A minibinder for the bacterial ribonuclease VapC

The starting design was a 66-residue minibinder that laid two helices against a largely helical face of its target, the bacterial ribonuclease VapC.

Target sequence: MNVVDTSGWLAYFAGEPNAKHFAPALQTPQELVVPTVTLYEVFKVVLRESSESAALQAVAAMQKGTVVDLSPKLALAASKLSLQHALPMADAIILATAQAFEATLWTQDAHFKGLDGVKYVVKK

Starting design: QLTEEEKQRALEALESFIEDSEELADFLEERAEEDPENGEAYRKVSKIMENFAKQFRRMKELLKAL

Backbone model:
């Protein structure tokens, strides 16, 4: 099972240098878990930086994975991870979701560097 | 343990996410009315944003209880 954070999705859609690192997870949707906070963040960024059409297409692509809502259980877990690792709230929710599914978290966001279960790549 | 200042900053961040997602949901409903050809896609994403706002409201309530 795989989770890709907001930074990985945006790199993939934009064709950034690291897109090749995220592509295997994103092209295997049957093993892809998508936290709803990631849908929100990607939609908002693509809407602001590109177009409504591109933003709708991004959400449609992301929905090929298994979308996971923020349950009360995940919210409590995310709160603890945020404190433990000094993570921004959205990052903590994404990490909590990955842990709940025993998924690998793929990211280029340095907030996740060195954490268990995370495959971090330096943004080029 | 959260300090009162850390708790307050977290609550303010949650409130911002709630407000932004509710505004996005309203915006998308208006766009659905203006562009009927793509209306189903707009409403689907609007519903996602509404549900997201509800999820963050629940997280805000949990944090207040701490």
């Amino acid at each position: 099972m795989n989770v890709v954070d907001t930074s990985g999705w945006l790199a993939y859609f934009a064709g950034e240098p690291n897109a090749k690192h995220f592509a295997p997870a994103l092209q295997t949707p049957q093993e892809l878990v998508v936290p709803t906070v990631t849908l929100y963040e990607v939609f908002k960024v693509v809407l602001r930086e590109s177009s409504e059409s591109a933003a709708l297409q991004a959400v449609a692509a992301m929905q090929k994975g298994t979308v996971v809502d923020l349950s009360p259980k995940l919210a409590l877990a995310a709160s603890k991870l945020s404190l433990q690792h000094a993570l921004p709230m959205a990052d903590a929710i994404i990490l909590a979701t990955a842990q709940a599914f025993e998924a690998t978290l793929w990211t280029q966001d340095a907030h996740f560097k060195g954490l268990d279960g995370v495959k971090y790549v330096v943004k080029k | 343990q959260l300090t009162e200042e850390e708790k307050q900053r977290a609550l303010e961040a949650l409130e911002s996410f709630i407000e932004d997602s509710e505004e996005l949901a309203d915006f998308l409903e208006e766009r659905a009315e203006e562009d009927p050809e793509n209306g189903e896609a707009y409403r689907k994403v609007s519903k996602i944003m509404e549900n997201f706002a509800k999820q963050f409201r629940r997280m805000k309530e949990l944090l207040k209880a701490l």

The binder's first helix ran across the target's Tyr40 and Phe43, with salt bridges to the target's Lys44 and Glu52. Its second helix reached from that patch to the target's Leu70, Pro72 and Ala75. Every structure here was computed, and every verdict on binding came from assessing those modelled interfaces, with nothing measured.

Round 1. Leu2→Phe + Arg31→Glu changed a loop residue resting on the target's Leu83 and the salt-bridge partner of the target's Glu52. The variant was predicted to bind worse. Phe2 kept the leucine contact, but Glu31 set one negative charge beside another, the likelier cause.

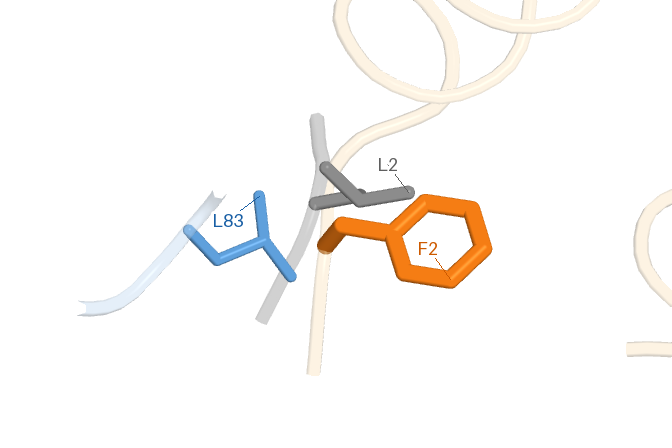
Leu2→Phe beside Leu83, with the old side chain gray, the new one orange and target residues blue. In every panel, a dashed line is a polar contact in that particular model; the description keeps to bonds found in a majority of the models.

Round 2. Met49→Phe altered a second-helix residue lying against the target's Tyr40 and Phe43. This was computed to be unfavorable. Phe49 touched both rings, but the binder's Ser21 lost contact with that tyrosine. Perhaps flexible methionine fitted this spot better than a rigid ring.

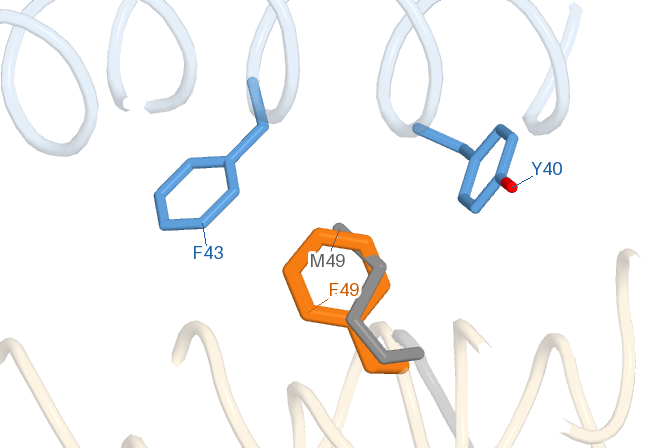
Met49→Phe with the target's Tyr40 and Phe43.

Round 3. Phe17→Leu + Leu24→Glu changed two first-helix residues, the former touching the target's Tyr40, Met89 and Ala90, the latter its Tyr40 and Phe43. Predicted binding was far worse, and no reliable pose emerged. Burying a charge against aromatic rings could explain this, though neither replacement was tested alone.

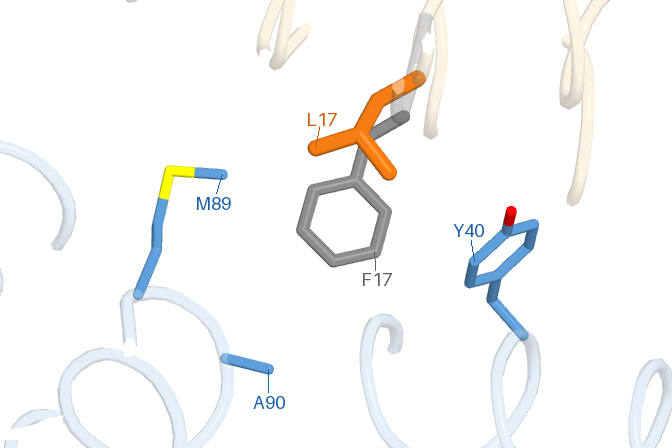
Phe17→Leu with the target's Tyr40, Met89 and Ala90.

Round 4. In Ser21→Tyr + Met59→Glu, the serine had sat against the target's Tyr40 and the methionine against its Leu70 and Ala75. The pair was computed to be strongly unfavorable, leaving the binder's placement uncertain. Tyrosine may have been too bulky, or glutamate ill suited to nonpolar neighbors.

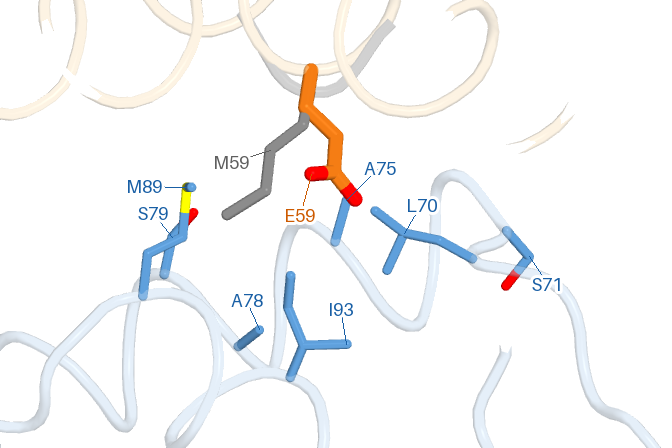
Met59→Glu, laid onto the earlier design's pose, near the target's Leu70, Ala75 and Met89.

Round 5. Phe27→Met + Met59→Arg replaced a ring lying on the target's Leu47 and Glu52, along with the same methionine. This variant was predicted to bind far worse and could not be placed with confidence. Charge of either sign might be unwelcome at binder position 59, but each had arrived with another replacement.

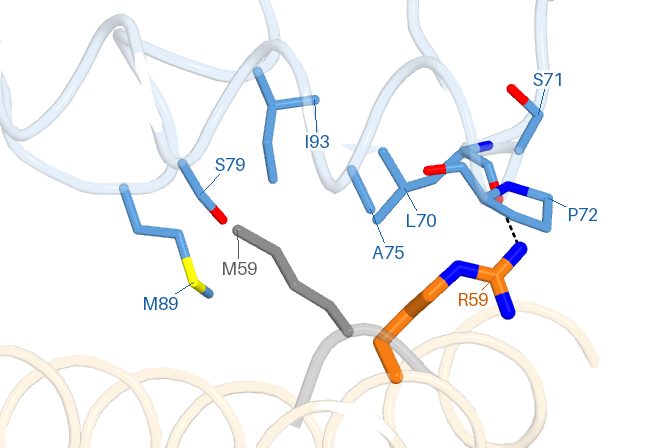
Met59→Arg near the target's Leu70, Pro72 and Ala75.

Round 6. Leu2→Phe + Leu62→Ile addressed the binder's two ends, which touched the target's Leu83 and Pro72 respectively. The result was predicted to bind better and became the best design so far. Both contacts persisted, while the binder's Phe17 lost the target's Met89, so the contacts did not explain the gain. Phe2's presence here cast further suspicion on Glu31 in round 1.

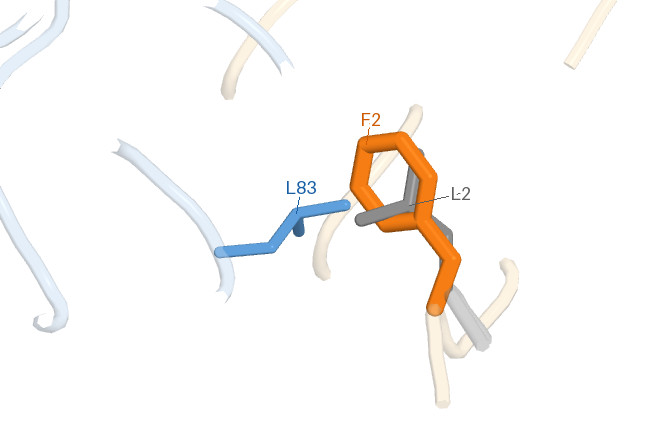
Leu2→Phe against the target's Leu83.

Round 7. Val45→Pro + Met49→Ile changed the middle of the second helix, where valine met the target's Phe43, Leu56 and Val59, and methionine its Tyr40 and Phe43. The combination was computed to be highly unfavorable, with no dependable pose. Proline lacks the backbone hydrogen a helix needs and probably distorted it, although isoleucine may have contributed.

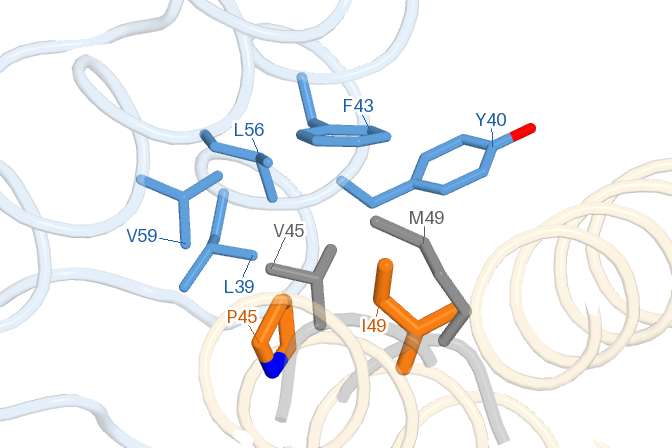
Val45→Pro + Met49→Ile among the target's Tyr40, Phe43, Leu56 and Val59.

Round 8. Lys44→Asn replaced a second-helix residue that had no consistent contact with the target. Predicted binding improved, and the replacement was carried forward. Asn44 formed a hydrogen bond with the target's Gln63. Amides can both donate and accept such bonds, and this pairing plausibly supplied the gain.

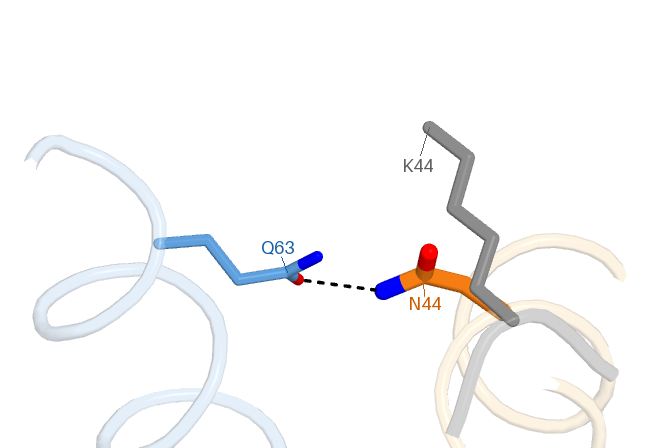
Lys44→Asn with the target's Gln63.

Round 9. Asn44→Ala + Phe52→Met removed that amide and a ring sitting on the target's Thr36, Val37 and Tyr40. The variant was predicted to bind worse than the best design so far. Ala44 offered no hydrogen bond, and Met52 kept the threonine and tyrosine but missed the valine. The lost bond was a likely cost, consistent with round 8.

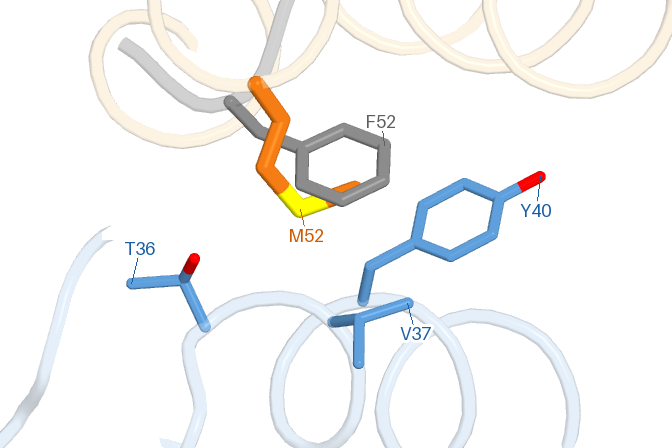
Phe52→Met with the target's Thr36, Val37 and Tyr40.

Round 10. Phe27→Val + Asn44→Phe exchanged residues that touched the target's Glu52 and Gln63 respectively. The computed effect was strongly unfavorable, and the model found no convincing pose. Phenylalanine could not reproduce the amide's hydrogen bond, while valine is short and a poor helix former, so either might have mattered.

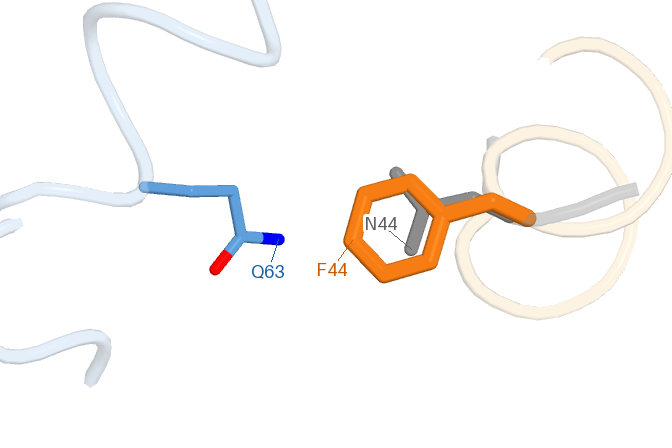
Asn44→Phe near the target's Gln63.

Round 11. Met59→Gln came alone, at a residue that by now touched the target's Leu70, Ala75 and Met89. It was predicted to bind worse. Gln59 retained only the leucine contact, suggesting that in this setting it gave up nonpolar packing without finding a polar partner.

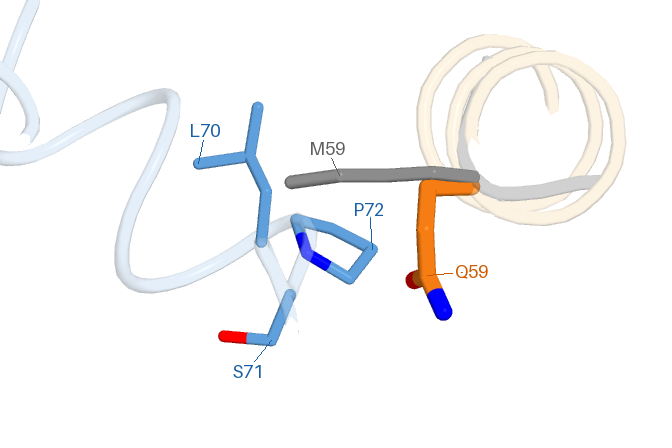
Met59→Gln, with the old binder laid onto the new pose, near the target's Leu70, Ser71 and Pro72.

Round 12. Ile48→Ala + Met59→Gln repeated that replacement and shortened a residue resting on the target's Gln63. Binding was predicted to be far worse. Ala48 made no lasting contact, and Gln59 reached the target's Leu70 and Ala75 but not its Met89. The steeper drop than with glutamine alone suggested that isoleucine's bulk was useful.

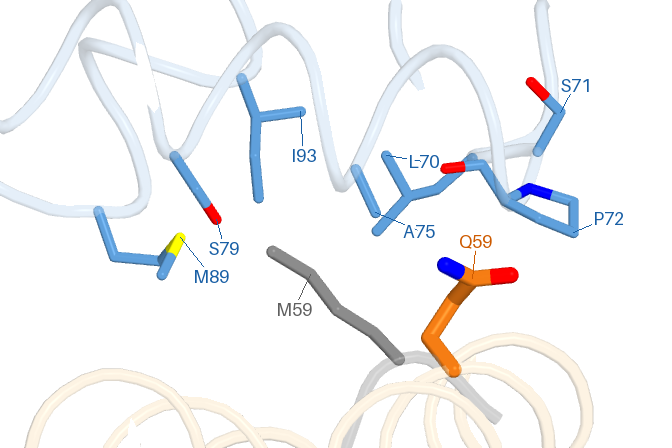
Met59→Gln near the target's Leu70, Ala75 and Met89.

Round 13. Phe52→Leu + Leu63→Val changed the ring on the target's Thr36, Val37 and Tyr40, and a residue near the binder's end without a regular contact. The pair was predicted to bind far better, and both were kept. Leu52 held the target's Thr36 and Tyr40, while Val63 only grazed its Ser79. The binder's Leu14, Ile48 and Gln55 gained packing with the target's Met89, Leu39 and Leu70 respectively, though Gln55 lost hydrogen bonds to the target's Thr36 and Asp69. The helices may have settled more snugly, but neither replacement could be credited alone.

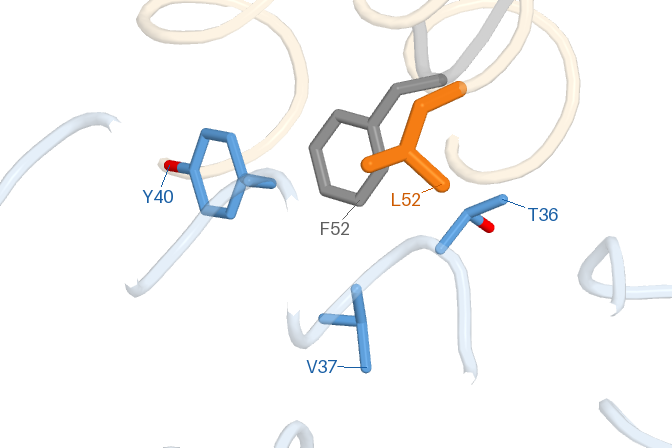
Phe52→Leu with the target's Thr36, Val37 and Tyr40.

Round 14. Ala13→Ser altered a first-helix residue that just brushed the target's Met89. Predicted binding was essentially unchanged, and alanine stayed. Serine made the same faint contact, its hydroxyl apparently adding little at this edge.

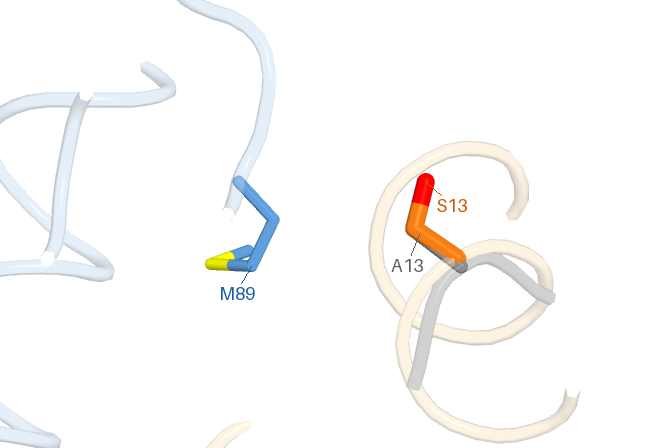
Ala13→Ser beside the target's Met89.

Round 15. In Phe17→Leu + Met59→Gln, the ring had touched the target's Tyr40, Met89 and Ala90, and the methionine now lay among its Leu70, Ala75, Ala78, Met89 and Ile93. The combination was computed to be favorable and became the best design so far. Leu17 still met the target's Tyr40 and Met89. This time Gln59 hydrogen-bonded to the target's Ser79 and Ala75 backbone. Leu17 or the round 13 replacements may have let it reach partners it had missed before. Leu17's acceptance also pointed toward Glu24 as the trouble in round 3.

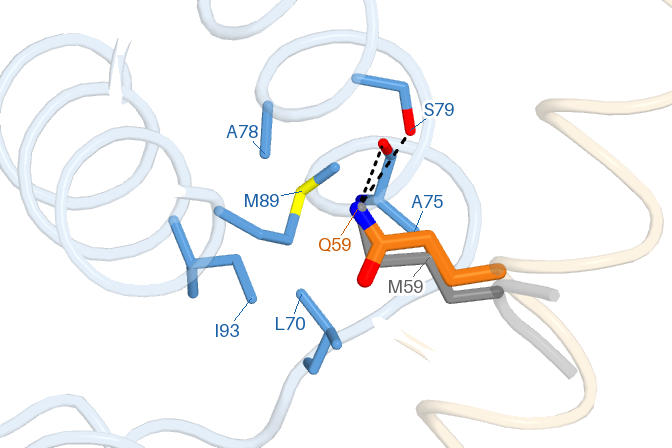
Met59→Gln among the target's Leu70, Ala75, Ser79 and Met89.

Round 16. Glu6→Trp enlarged a first-helix residue that had only skimmed the target's Leu83. The replacement was computed to be about neutral and was not kept. Trp6 lay against the target's Ser79, Ser82 and Leu83 and hydrogen-bonded to Ser82. However, the binder's Leu17, Phe56 and Ile62 lost the target's Met89, Ile93 and Leu76 respectively, perhaps cancelling the benefit.

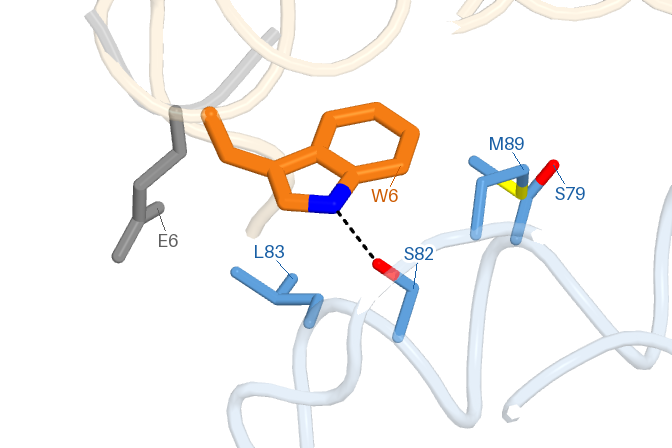
Glu6→Trp with the target's Ser79, Ser82, Leu83 and Met89.

The best design overall came from round 15 and carried Leu2→Phe + Phe17→Leu + Lys44→Asn + Phe52→Leu + Met59→Gln + Leu62→Ile + Leu63→Val. It had a confidently modelled interface and was predicted to bind far better than the start.

Final design: QFTEEEKQRALEALESLIEDSEELADFLEERAEEDPENGEAYRNVSKIMENLAKQFRRQKEIVKAL

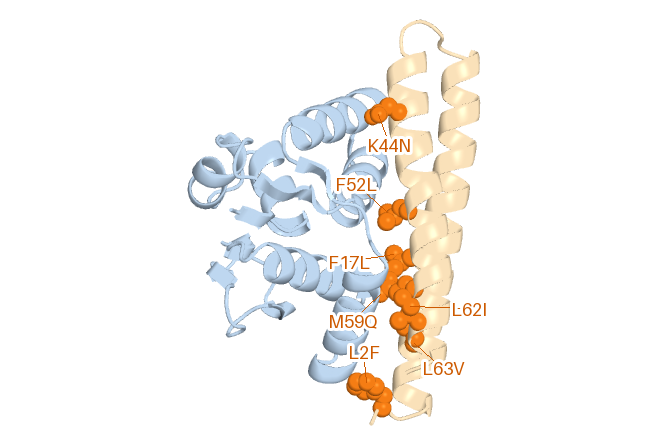
The final complex, with the target pale blue, the binder pale orange and side chains differing from the start as orange spheres.

The predictions favored a nonpolar center over the target's Tyr40 and Phe43, supplied by the binder's Leu17, Leu24, Val45, Met49 and Leu52, with Ile48 alongside and Phe56 covering the target's Leu70 and Ile93. Around it, they favored matched polar partners: binder Arg31 for the target's Glu52, Asn44 for its Gln63, and the untested Asp20 for its Lys44. At binder position 59, glutamine was favored only where it found hydrogen bonds, and methionine otherwise.

The predictions went against phenylalanine at binder position 49. With less certainty, because the replacements came in pairs, they also went against acids at 24 or 31, charge at 59, proline at 45, tyrosine at 21, and smaller side chains at 27 or 48. Extra contact at the rim did not by itself improve predicted binding.